Interviewer: The target is a PqqD family protein from Roseobacteraceae.

Target sequence: MARLLRQNEWLDVRQLEGQIFLIDEEGGRIHHLNETASALWRLLDTPATRKEVVAEFRFLFPEEDPVRLKSAIKGLLRDLVETGILKKSERQPPD

Starting binder: SIKKLKRLLERIKRVLAEVFGEGVIQHQFNLSPKGNPSEEERRQALIRMTRAYLALARQMAEERKAPPSILEIIKEFEKELKALE

A model of the two together, with the target as the first chain:
């Protein structure tokens, strides 16, 4: 059973100069995503599994070392879930 | 210089913390495994980042009706950034 990652709907999104800022009014914090992290976050406009995110980045950046790319994406996704920027949910597989 | 841009960026982050609360948490990763970016490439990336933070600082200061002293500081940052570009 793969968990879906999705954007936290309560954050106020600002896109400025190709970068994304996520404003957490309740937590009193601003999250900054650099250009590459912003691209990952925008992929999750459609909820996706971690494997799907990694696969999409490998397709988009075929010249990147796949082991390094996978590790970096997993680390970023973990940080975003831990800080409440992304949420996890259960995904029911199609049969 | 890159040093002056980094100092300006830190000052902008402090104003954001004053306007909004606990400040900014950065989430980033880079996709350039092979080469080191040139000094000019690093400078341009830092300009873009600084411009983004400054734009956010202005938006939030206006939305939250920050005191005139804060707005004046932001105006000075805008002048400083323009001079560093």
């Amino acid at each position: 059973m793969a968990r879906l990652l999705r954007q936290n709907e309560w954050l106020d999104v600002r896109q400025l100069e190709g970068q994304i800022f996520l404003i957490d009014e309740e937590g009193g914090r601003i999250h900054h995503l650099n250009e590459t992290a912003s691209a990952l976050w925008r992929l999750l406009d459609t909820p996706a599994t971690r494997k799907e995110v990694v696969a999409e980045f490998r397709f988009l950046f075929p010249e990147e070392d796949p082991v390094r790319l996978k590790s970096a994406i997993k680390g970023l996704l973990r940080d975003l879930v831990e800080t409440g920027i992304l949420k996890k949910s259960e995904r029911q597989p199609p049969d | 210089s890159i040093k002056k841009l980094k100092r300006l960026l830190e000052r902008i982050k402090r104003v954001l913390a004053e306007v909004f609360g606990e400040g900014v948490i950065q989430h980033q990763f880079n996709l350039s495994p092979k080469g080191n970016p040139s000094e000019e490439e690093r400078r341009q990336a830092l300009i873009r980042m600084t411009r983004a933070y400054l734009a956010l600082a202005r938006q939030m200061a206006e939305e939250r009706k920050a005191p005139p002293s804060i707005l004046e500081i932001i105006k000075e940052f805008e002048k400083e950034l323009k001079a560093l570009e």

Designer: All structures and outcomes here are computed predictions, untested by experiment.

Interviewer: The first candidate swaps binder glutamine 28 to asparagine. Gln28 rests against target Asn34. Does that cost any binding?

Designer: No, predicted binding holds. The shorter amide only grazes target His32 and Asn34, so the original contact probably matters little. The starting binder remains the current lead.

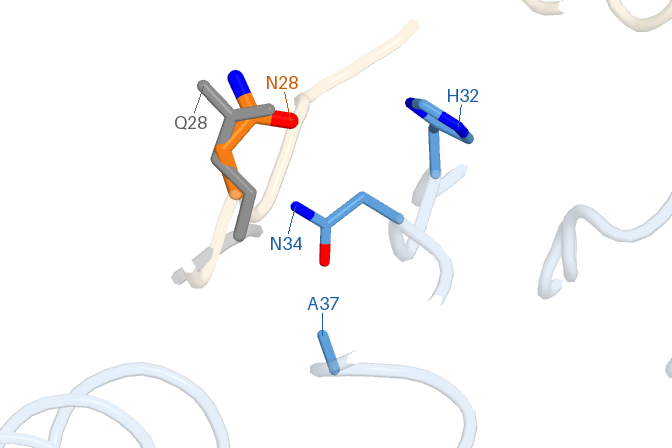
Glutamine 28 to asparagine (old side chain gray, new orange), with target His32, Asn34 and Ala37 in blue. Throughout, dashed lines are the polar contacts of just the one model drawn; a bond that most other predictions lack is treated as absent in the text.

Interviewer: Binder Ile25 touches target Arg29 and His31, and its backbone pairs with Ile30 and His32. Is isoleucine 25 to valine likely to be harmful?

Designer: No, it is predicted to be neutral. Valine loses His31 but keeps the backbone hydrogen bonds, which may count for more on this strand.

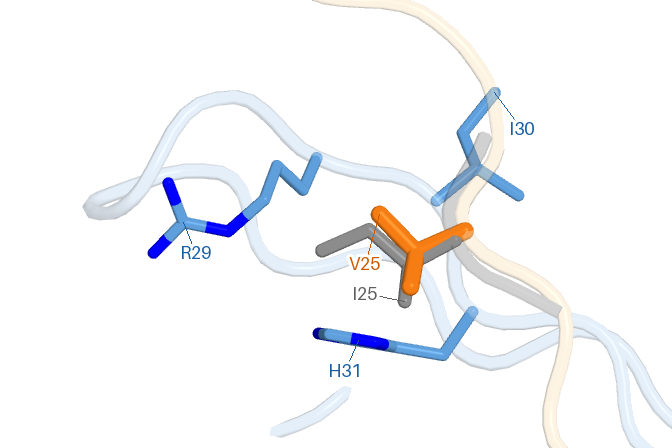
Isoleucine 25 to valine, with target Arg29, Ile30 and His31.

Interviewer: Take phenylalanine 29 to leucine with glutamate 63 to tryptophan. Binder Phe29 fills a pocket of target Thr36, Ala37, Phe57, Ala72, Ile73 and Leu76, while binder Glu63 forms a salt bridge with target Arg14. Is the pair affinity-enhancing or affinity-reducing?

Designer: It is expected to be neither. Leucine reaches the same pocket residues, and tryptophan trades the salt bridge for contact with target Glu25. Their separate effects are unknown.

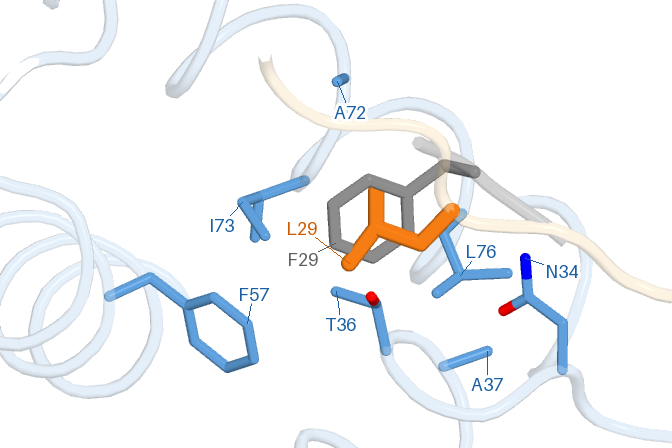
Phenylalanine 29 to leucine, with target Thr36, Phe57, Ile73 and Leu76.

Interviewer: On the binder's second helix, Leu56 lies against target Leu16, Phe21 and Ile30, and Arg64 pairs with target Glu25. Does leucine 56 to lysine with arginine 64 to glycine strengthen or weaken the complex?

Designer: It greatly weakens the predicted complex, leaving no reliable binding arrangement. Lysine puts a charge on a greasy patch, while glycine removes a salt bridge and may loosen the helix. Either could be responsible.

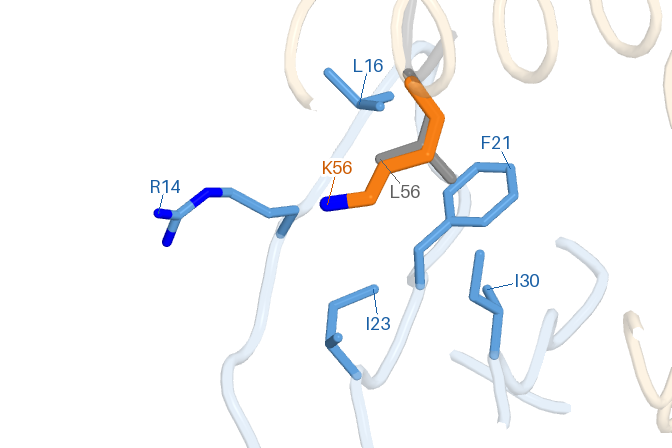
Leucine 56 to lysine, with target Leu16, Phe21 and Ile30.

Interviewer: Binder Pro33, in a loop, brushes target Glu64. What is your verdict on proline 33 to threonine?

Designer: Neutral; predicted binding is flat. Threonine meets target Glu63 and Glu64, with a backbone hydrogen bond to the latter. Such exposed contacts may gain little over contact with water.

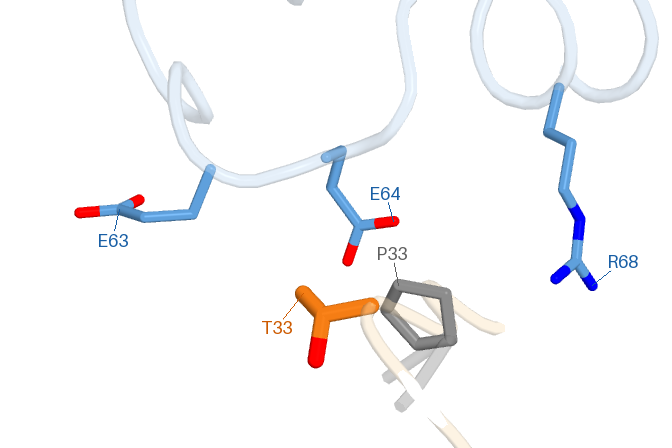
Proline 33 to threonine, with target Glu63, Glu64 and Arg68.

Interviewer: Phe20, on the binder's first helix, covers target Ile23, Glu25, Gly28, Arg29 and Ile30. Does phenylalanine 20 to valine cost anything?

Designer: No, modelled binding holds. Valine keeps only Gly28 and Ile30, and binder Arg64 loses its salt bridge. The contacts don't explain this tolerance.

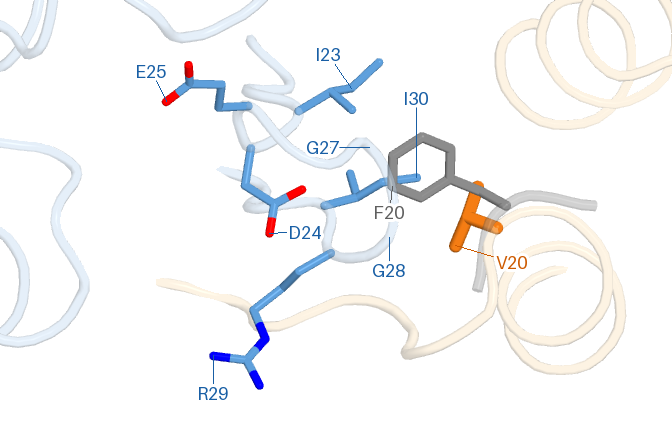
Phenylalanine 20 to valine, with target Ile23, Gly28 and Ile30.

Interviewer: Binder Gly23 makes a backbone hydrogen bond to target Ile30, and binder Gln28 touches target Asn34. Is glycine 23 to threonine with glutamine 28 to serine harmful?

Designer: No, the prediction is neutral. Serine keeps its contact and threonine adds a backbone bond to target Gly28. Binder Phe20 loses some packing, perhaps offsetting that.

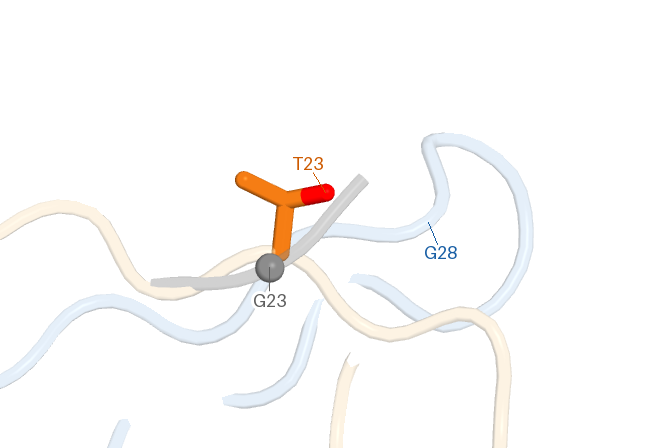
Glycine 23 to threonine, with target Gly28.

Interviewer: Would glycine 23 to tyrosine alone, at that same backbone contact, enhance or reduce affinity?

Designer: I expect neither. It makes the same backbone bonds as threonine, with the same losses at binder Phe20. This position seems to work through its main chain.

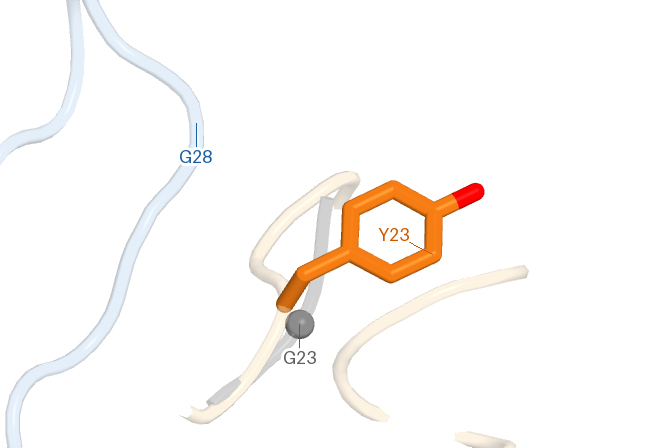
Glycine 23 to tyrosine, with target Gly28.

Interviewer: Does phenylalanine 29 to aspartate, in the pocket by target Phe57 and Leu76, strengthen or weaken the complex?

Designer: Neither, in the prediction. Aspartate gives up most of the pocket and hydrogen bonds to target Asn34 and Thr36. Those bonds may compensate, though that is surprising for so much lost hydrophobic contact.

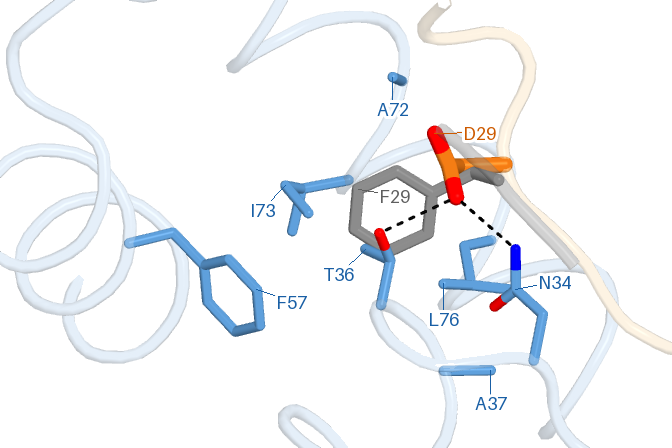
Phenylalanine 29 to aspartate, with target Asn34, Thr36, Phe57 and Leu76.

Interviewer: And your verdict on phenylalanine 29 to lysine, from the same pocket?

Designer: Neutral; computed binding is flat. Lysine touches target Leu76 and forms a salt bridge with Asp79. In this pose, position 29 apparently accepts very different chemistry. The starting binder is still the current lead.

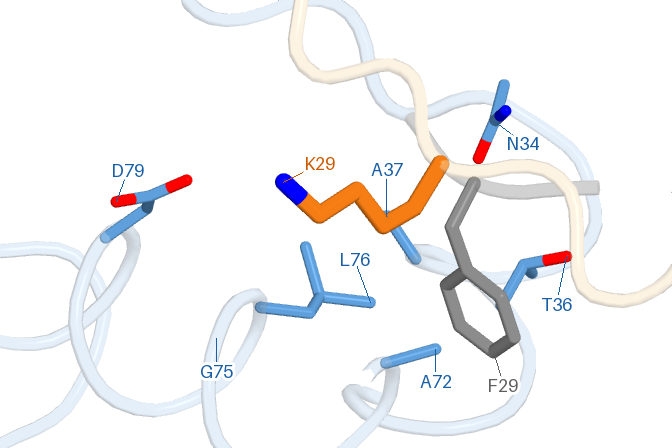
Phenylalanine 29 to lysine, with target Leu76 and Asp79.

Interviewer: Binder Ser32, in the loop, just grazes target Glu64. Does serine 32 to asparagine cost any binding?

Designer: No, it gains predicted binding and becomes the current lead. Asparagine only skims target Thr36, but the pose changes. Binder Ile25 now pairs with target Gly28, and binder His27 with target Ile30, as though the strand slides by two residues. The gain probably comes from that realignment, though the contacts don't show why asparagine prompts it.

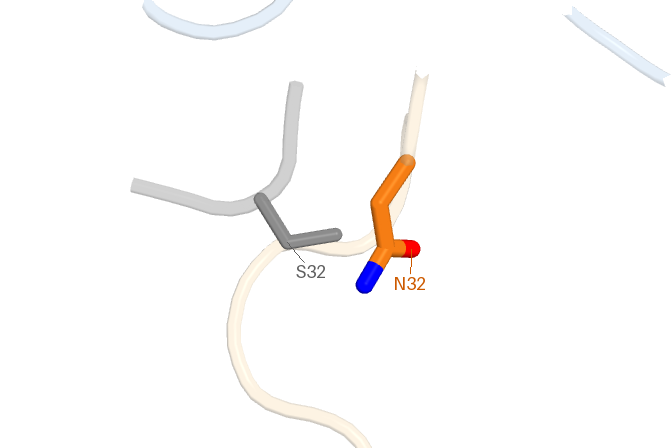
Serine 32 to asparagine, with the old binder laid onto the new pose and no target residue near enough to draw.

Interviewer: Binder Ile25 now contacts target Gly28 and Ile30 by backbone, and binder Gln28 leans on target His32. Is isoleucine 25 to glutamate with glutamine 28 to aspartate harmful?

Designer: No, it is predicted to be beneficial, and both swaps join Asn32 in the current lead. Glutamate keeps the backbone pairing, and aspartate hydrogen bonds to target His32. That bond may help, but neither swap can take the credit alone.

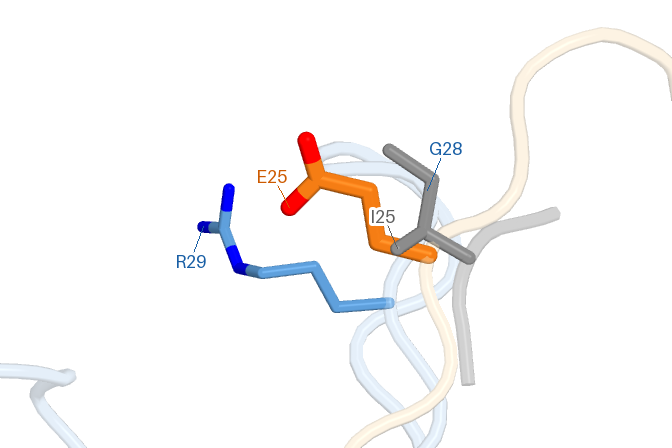
Isoleucine 25 to glutamate, with target Gly28 and Arg29.

Interviewer: Binder Phe29 now sits against target His31, Leu76, Asp79, Leu80, Thr83 and Ile85, pairing by backbone with His32 and Asn34. Does phenylalanine 29 to aspartate enhance or reduce affinity here?

Designer: It is expected to reduce it. Aspartate again bonds to target Asn34 and Thr36, and the strand appears to slip back toward its original alignment. The ring probably anchors the newer pose, which would explain why a swap tolerated earlier now hurts.

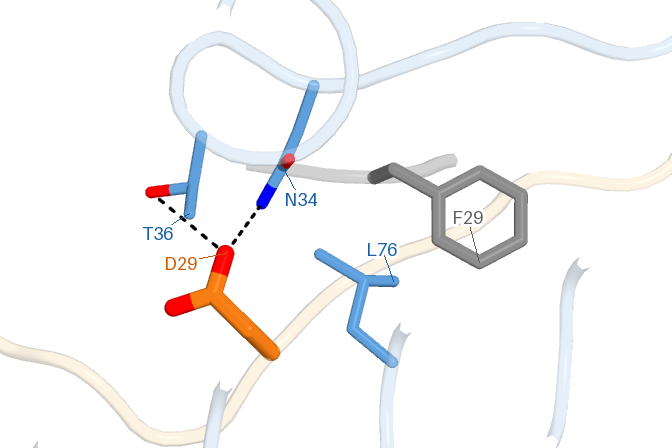
Phenylalanine 29 to aspartate, with target Asn34, Thr36 and Leu76 and the old binder laid onto the new pose.

Interviewer: Binder Gln26 brushes target Ile30, and binder Leu31 now occupies Phe29's former pocket. Does glutamine 26 to lysine with leucine 31 to glutamate strengthen or weaken the complex?

Designer: The model says it weakens it. Lysine remains peripheral, glutamate keeps only target Ala72 and Leu76 of the pocket, and binder Asp28 loses its hydrogen bond. A charge in that hydrophobic pocket is the likelier cause, though the swaps come together.

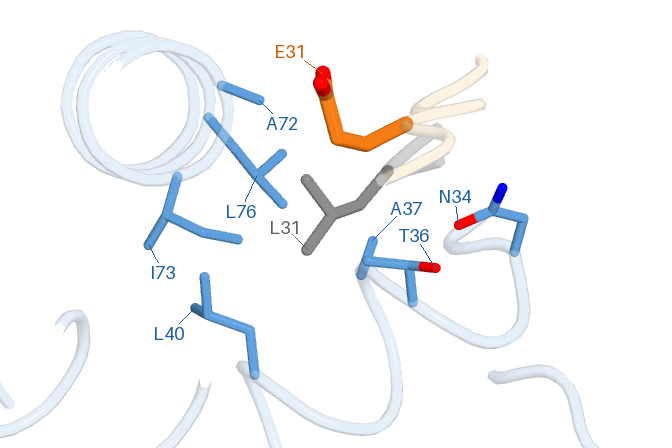
Leucine 31 to glutamate, with target Thr36, Ala72, Ile73 and Leu76.

Interviewer: Binder Tyr53, on the second helix, contacts target Phe21 and His32. Your verdict on tyrosine 53 to leucine?

Designer: Strongly unfavourable; predicted binding falls sharply. Leucine keeps Phe21 but loses His32, the pose moves, and binder Phe20 sheds contacts. Spanning both target rings probably takes tyrosine's longer aromatic side chain.

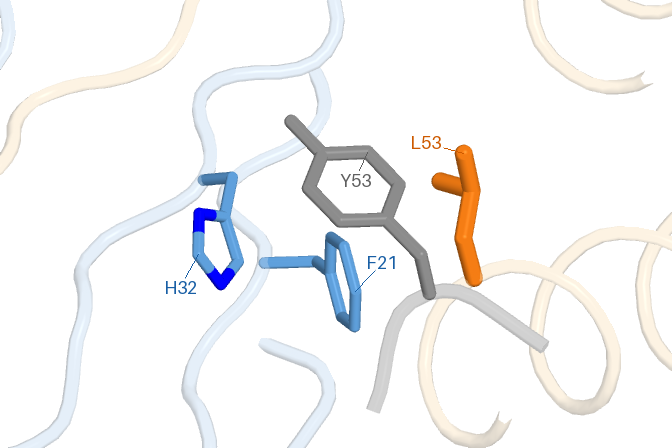
Tyrosine 53 to leucine, with target Phe21 and His32.

Interviewer: Binder Phe29 lies by target His31 and Leu80, and binder Gln59 hydrogen bonds to target Arg14. Does phenylalanine 29 to tyrosine with glutamine 59 to glutamate cost anything?

Designer: No, predicted binding holds, and the current lead stays. Tyrosine keeps most of the ring's contacts and hydrogen bonds to target His31, while glutamate forms a salt bridge with Arg14. Both seem to preserve existing roles.

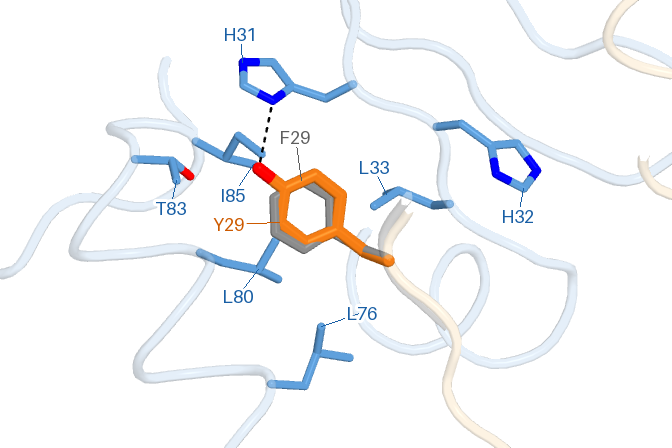
Phenylalanine 29 to tyrosine, with target His31, Leu76, Leu80 and Ile85.

Interviewer: Which design is best overall?

Designer: The one carrying Glu25, Asp28 and Asn32, predicted to bind far better than the start, with a confidently modelled interface.

Final binder: SIKKLKRLLERIKRVLAEVFGEGVEQHDFNLNPKGNPSEEERRQALIRMTRAYLALARQMAEERKAPPSILEIIKEFEKELKALE

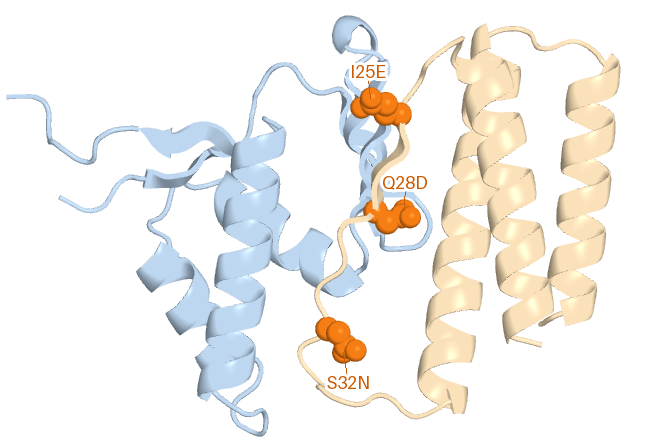
The final complex, target pale blue and binder pale orange, with changed side chains as orange spheres.

Interviewer: What does this target want from a binder?

Designer: The predictions favour a strand whose positions 25, 27 and 29 pair by backbone along target Gly28 to Asn34, with Asn32 in the following loop. In that alignment, they favour an aromatic ring at binder 29 against target Leu76, Leu80 and Ile85, and leucine at binder 31 in the pocket by target Phe57 and Ile73. The binder's second helix supplies Tyr53 across target Phe21 and His32, and hydrophobic Leu56 against target Leu16 and Phe21. Polar partners suit the edges: binder Asp28 for target His32, Arg48 for Glu35, Gln59 and Glu63 for Arg14, and Arg64 for Glu25.

They argue against leucine at 53 and aspartate at 29 in this pose and, less certainly because those swaps come in pairs, against charges at 31 or 56 and glycine at 64.